Biochemist: The target is an MmcQ/YjbR family DNA-binding protein from Burkholderiales: MNYAKLVAHCKTLPHVEWERKWSNTLAFMVSRKMFALFILDEKDKPTDLWCKVDDDVFLSYTGQPGIRPAPYLARAKWIAMAPQAMSDAMAREVLGRARDLIFSKLPKRTQRALLAQHA

The starting nanobody, numbered sequentially along its chain, is: QVQLVETGGGLVQPGGSLRLSCTASGYTFSNYTDNWVRQAPGKGLEWLSGINWDGSDIYYVDSVKGRFTISRDNAKNTLYLQMNSLQPDDTAVYFCARMVFDDDGNLTNLYWGQGTQVTVSS

A model of the two together, with the target as the first chain:
């Protein structure tokens, strides 16, 4: 995985916001709810990627090389992915699903308001 | 309501060691982590290390791995940071922080201590 390209990809997802939290994390959100987080080194380079996954595939992912339960967030079904965990194409699909999962948990009124917006 | 108080900061020479303590008062029913965060002069807040409420899950940023050790003593409601091999660029105000999360992994509460100064200088 190329983390810099994945950061750029996350910025293209529908209704996404992003914010540097602390000097060393970059969070991606929908309506202020995080779905992905990049850990940054002292040169502002991403070194780890944490994201939300479906409950029913969590154990399938964490059984694979390079993928582990995200620190602190395993109970919430977040995974942490090392650079060699998967291809960029697969990671883009996982990140798109992470965004969709958090979007689907927003209040229905909020979902309708966001979908009504025109880009 | 949670209150956090740091102690153990001070002046130390390069290569020296310090142990920081953070005593919590109040109770947290939800999932939470206790964390060490620092702010060097003229820089933003840097998250260093965290530990969850039962001590089973620990994280360090790469810059402190092997030099710093986070731990907790739940009987004393106290968080620790053992800092070894200190260098001048470790000079900062060190804060403890309690992060409380909802079932989707989003932060619902963030509590801060007042901070303790660590200075590494010849």

Structural biologist: Every structure here, and every gain, loss or tie, is computed rather than measured.

Biochemist: What does D103L, in the binder's CDR3, do?

Structural biologist: Predicted affinity decreases sharply. D103 only grazes target A76, and the mutant has no reliable placement on the target. So faint a contact doesn't explain the loss.

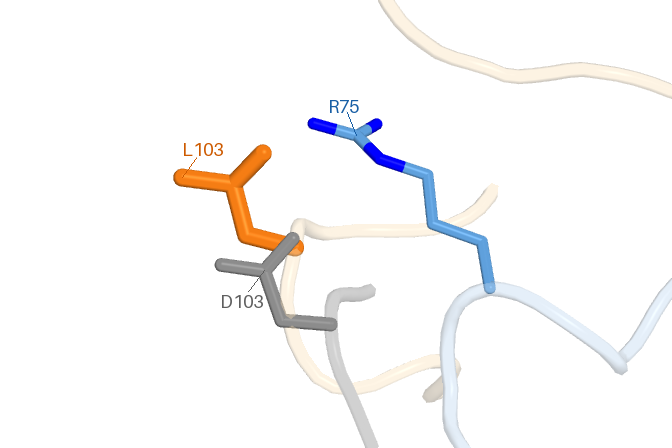
D103L overlaid on the earlier design's pose, with the old side chain gray, the new one orange and target R75 blue. The close-ups each come from a single predicted structure, whose polar contacts are dashed; the text counts only contacts that most of the models share.

Biochemist: And next door, D102Y?

Structural biologist: Again, a large decrease in predicted affinity. D102 brushes target K33, while the tyrosine mutant finds no convincing pose. Negative charge near that lysine may be useful even without close contact.

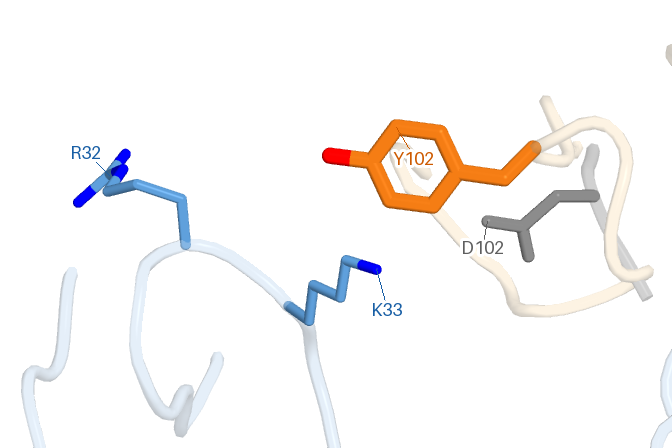
D102Y beside target R32 and K33.

Biochemist: What about G105V in the same loop?

Structural biologist: Predicted affinity decreases. The glycine sits lightly against target M34, L73, A76 and W78, and with valine the pose becomes uncertain. Perhaps there is little room, or the loop needs glycine's flexibility.

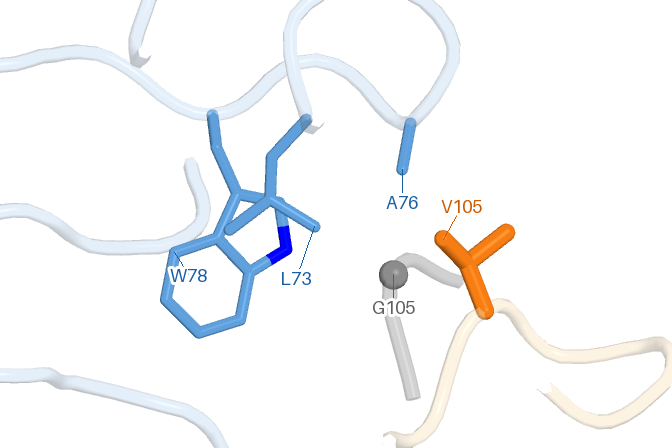
G105V with target L73, A76 and W78.

Biochemist: Suppose CDR3 takes N106D and N109S together.

Structural biologist: Predicted affinity is essentially unchanged, though the pose differs. N106 rests against target K33 and M34 and hydrogen-bonds to the M34 backbone. Aspartate keeps K33 but trades the M34 contacts for salt bridges to target K33 and K105. S109 skims M34, where N109 has no consistent partner. Gains and losses may cancel, and the starting design stays.

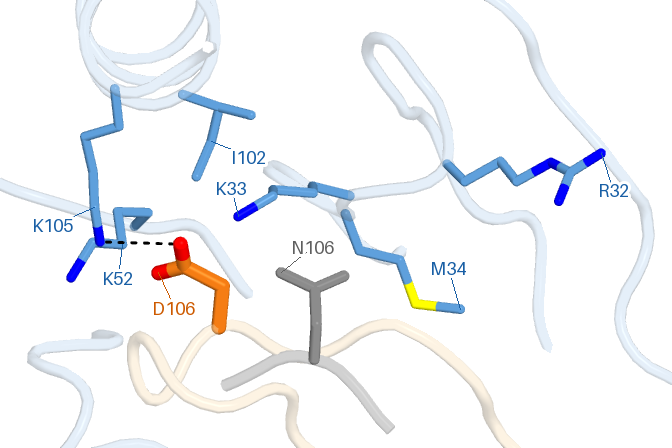
N106D among target R32, K33, M34, K52, I102 and K105.

Biochemist: And N106Q alone?

Structural biologist: Predicted affinity increases greatly, making this the best design so far. Glutamine keeps the packing with target K33 and M34 and the bond to the M34 backbone. Elsewhere, binder N52 gains contact with target Y72 and binder W53 with target R75, although binder D62 approaches the like-charged target E42. The longer amide may hold the same anchor while letting CDR2 settle closer.

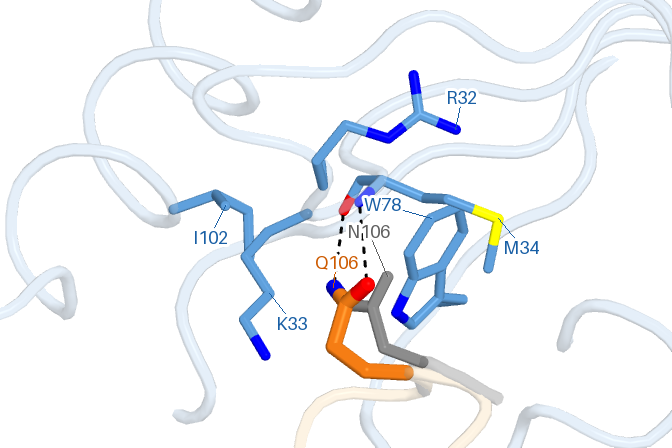
N106Q with target R32, K33, M34, W78 and I102.

Biochemist: Building on that, what of D57P in CDR2 with D104Y in CDR3?

Structural biologist: The pair decreases predicted affinity steeply, and no dependable pose remains. D57 lies against target P71 and Y72 and hydrogen-bonds to the Y72 backbone. D104 forms a salt bridge with target K105, and its backbone bonds to target W78. Proline cannot replace that side-chain hydrogen bond, nor tyrosine the charge, so either swap could be responsible.

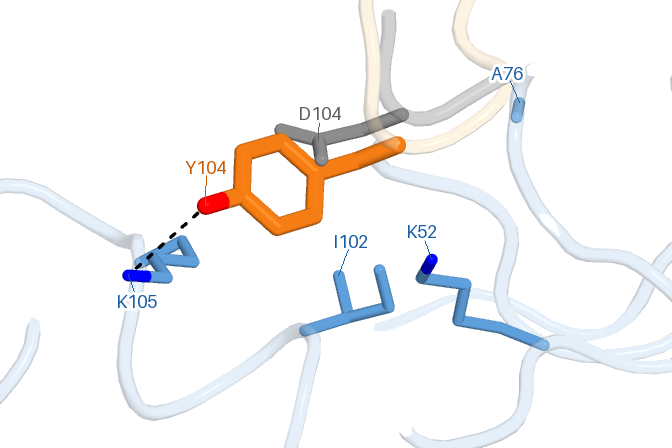
D104Y with target K52, A76, I102 and K105.

Biochemist: What if D104Y comes with N52Q, in CDR2, instead?

Structural biologist: Predicted affinity again decreases heavily. The swaps alter N52's contact point with target Y72 and remove the charge facing target K105, and the mutant cannot be placed with confidence. D104Y is the shared suspect, though neither mutant isolates it.

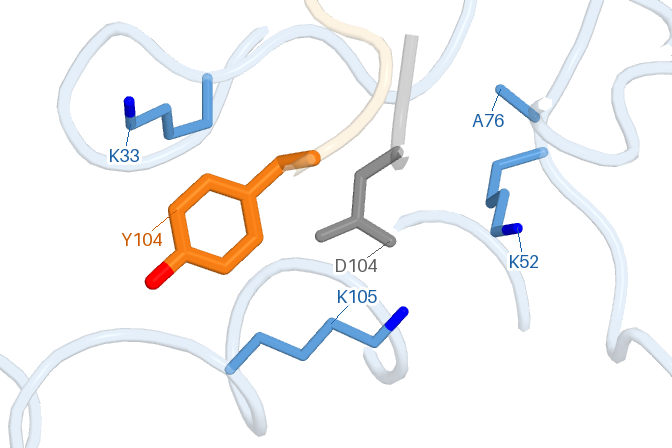
D104Y with target K33, K52, A76 and K105.

Biochemist: How does D102L fare in CDR3?

Structural biologist: It decreases predicted affinity. In the best design so far, D102 just reaches target A76; leucine has no lasting contact. Binder N31, N52 and D104 also lose their packing against target R75, Y72 and K105, respectively. With both replacements unfavorable, this aspartate may support the loop's shape or charge.

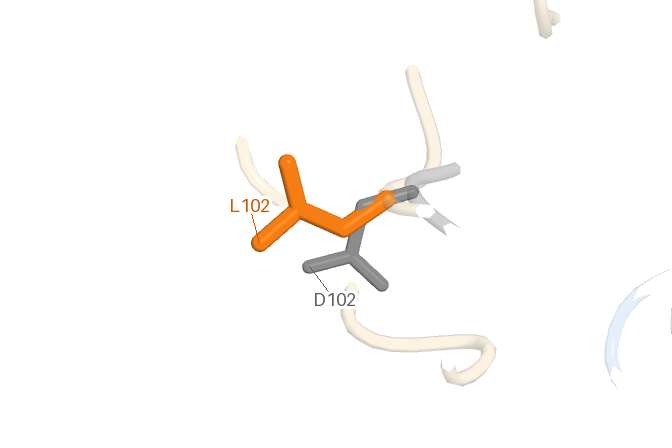
D102L, with no target residue near enough to draw.

Biochemist: And D104W with Q106I?

Structural biologist: There is a large decrease in predicted affinity, with no trustworthy pose. These hydrophobic side chains can supply neither D104's salt bridge to target K105 nor Q106's hydrogen bond to the target M34 backbone. That is a plausible cause, but their shares can't be separated.

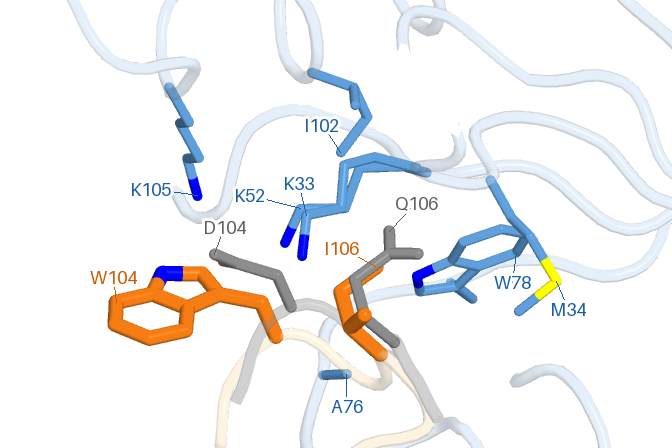
Q106I and D104W overlaid on the earlier design's pose, with target K33, M34, K52, A76, W78, I102 and K105.

Biochemist: What happens with T33V in CDR1 plus W53Y in CDR2?

Structural biologist: Predicted affinity increases, and both swaps join N106Q in the best design so far. Valine meets target Y72 as threonine does, with a methyl replacing the hydroxyl, which may suit the aromatic ring. Y53 keeps tryptophan's contact with target R75 and adds a hydrogen bond to it, while binder N31 loses touch with that arginine. Either swap, or both, could bring the gain.

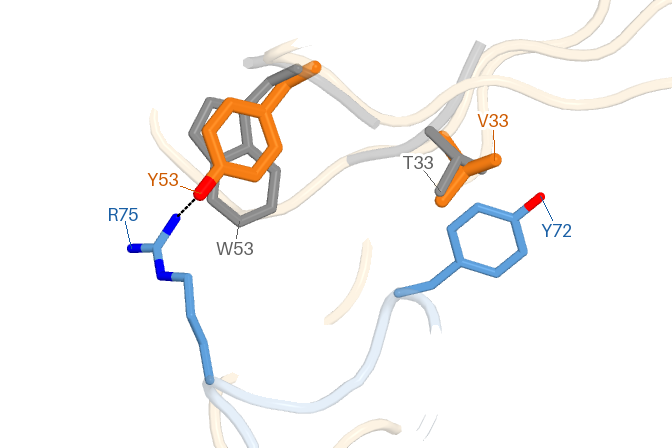
W53Y and T33V with target Y72 and R75.

Biochemist: From there, what about M99Y in CDR3?

Structural biologist: Predicted affinity decreases sharply. Both side chains lean on target W22, and binder L107 now does too. However, binder G50 loses its backbone hydrogen bond to target Y72, and binder N52 and D57 stop packing there. The rigid ring seems to shift CDR2 away from Y72, where flexible methionine lets it sit.

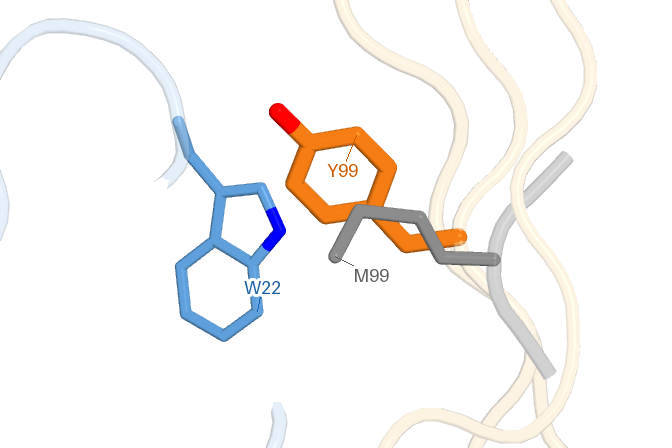
M99Y beside target W22.

Biochemist: And Y59L in CDR2?

Structural biologist: This swap increases predicted affinity and is carried forward. Y59 hydrogen-bonds to target N24 and, through its backbone, to target Y72. Leucine gives up the first bond, keeps the second and nestles against target W50, P71 and Y72. Binder N31 also regains target R75. A compact hydrophobic side chain probably suits this cluster of rings better.

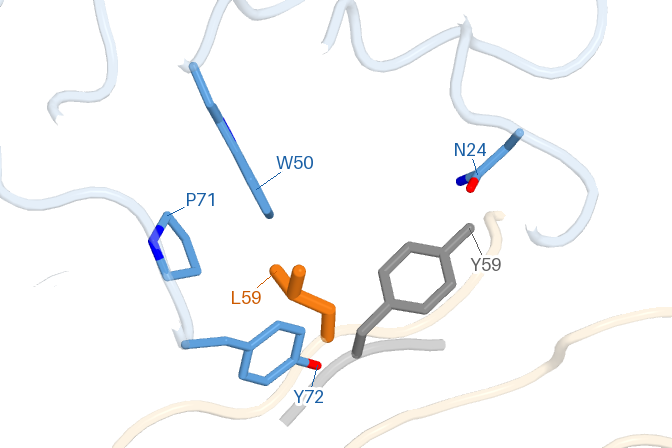
Y59L with target N24, W50, P71 and Y72.

Biochemist: What does G105F do to that design?

Structural biologist: It greatly decreases predicted affinity. Glycine's light contacts give way to a ring pressed against target Y72 and L73, but binder S30 and N31 lose contacts with target R75, and binder W47 with target W22. As with valine, a side chain here appears to disturb the wider fit.

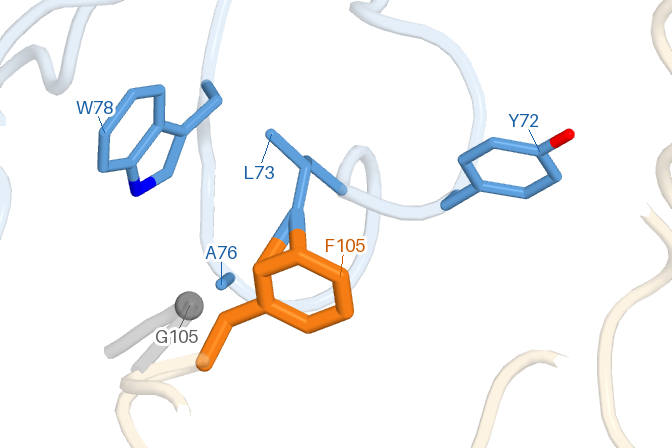
G105F with target Y72, L73, A76 and W78.

Biochemist: And D103M?

Structural biologist: Predicted affinity decreases. Either residue only skims target K52, R75 and A76, yet binder S30 loses its backbone bond to R75, and binder W47 its packing with target W22 and S23. Local contacts don't explain that. Since leucine is also unfavorable, the charge may matter near these basic residues.

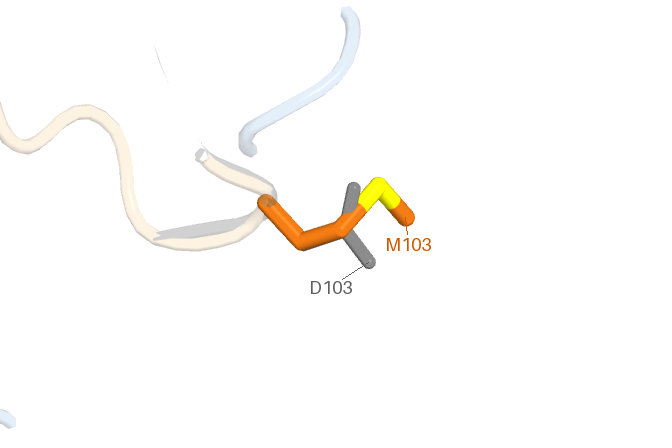
D103M, with no target residue close enough to show.

Biochemist: How about D57Y in CDR2?

Structural biologist: The result is a steep decrease in predicted affinity. Tyrosine still lies against target P71 and Y72 but lacks aspartate's hydrogen bond to the Y72 backbone. Binder N31 bonds there instead, while it and binder S30 lose contacts with target R75, and binder L59 leaves P71. The small polar residue probably helps align the neighboring loops.

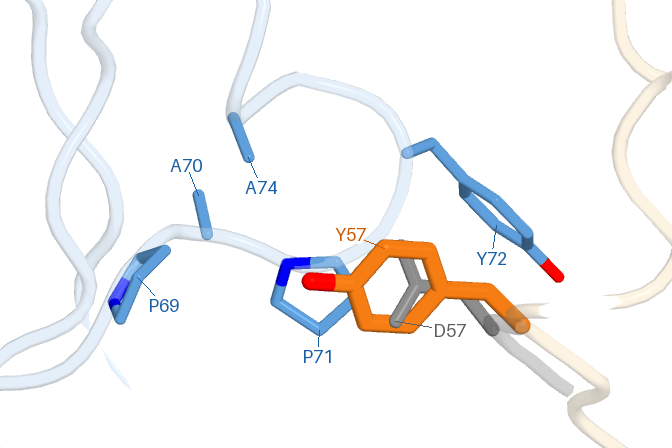
D57Y with target P69, A70, P71, Y72 and A74.

Biochemist: And V33F in CDR1?

Structural biologist: Predicted affinity decreases by a wide margin. Phenylalanine keeps valine's contact with target Y72, which gains hydrogen bonds from binder N35 and W47 and packing from binder M99. But W47 loses its hold on target W22 and S23, including a backbone hydrogen bond. The extra bulk may rearrange the interface around Y72 at the framework's expense.

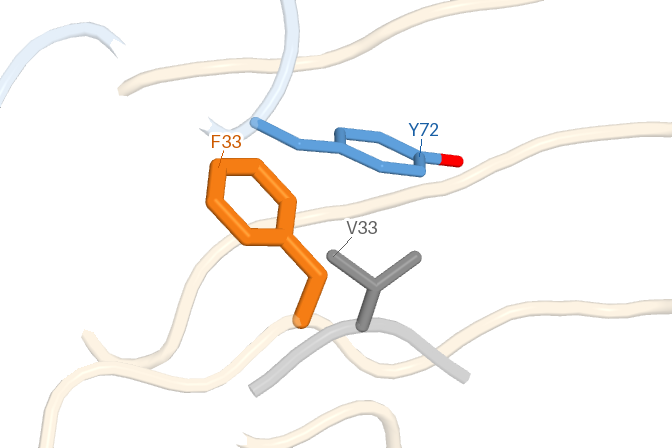
V33F beside target Y72.

Biochemist: Which design is best overall?

Structural biologist: The one carrying T33V, W53Y, Y59L and N106Q, with a confidently modelled interface and predicted affinity far above the start: QVQLVETGGGLVQPGGSLRLSCTASGYTFSNYVDNWVRQAPGKGLEWLSGINYDGSDILYVDSVKGRFTISRDNAKNTLYLQMNSLQPDDTAVYFCARMVFDDDGQLTNLYWGQGTQVTVSS

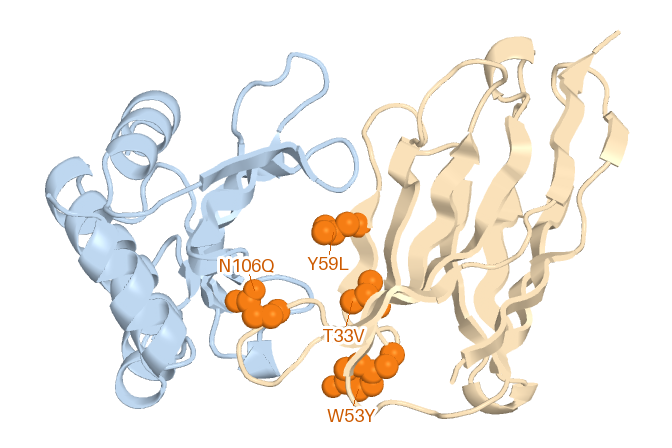
The final complex, with the target pale blue, the binder pale orange and the side chains changed from the start as orange spheres.

Biochemist: So what does this target want from a binder?

Structural biologist: The predictions favor a close fit around target Y72, built from binder V33, G50, N52, D57 and L59. That means a small side chain at 33, aspartate's hydrogen bond at 57 and a compact hydrophobe at 59. Binder S30, N31 and Y53 meet target R75, framework W47 and flexible M99 cover target W22, and binder F101 rests on target L73.

In CDR3, they favor glutamine at 106 to reach the target M34 backbone, glycine at 105, and aspartates at 102 and 103 despite their faint contacts. An acid at 104 facing target K105 also looks preferred, though that evidence comes only from paired swaps. They disfavor replacing those acids with hydrophobic residues, or putting aromatic rings at 33, 57, 99 or 105, where local packing survives but contacts elsewhere are lost.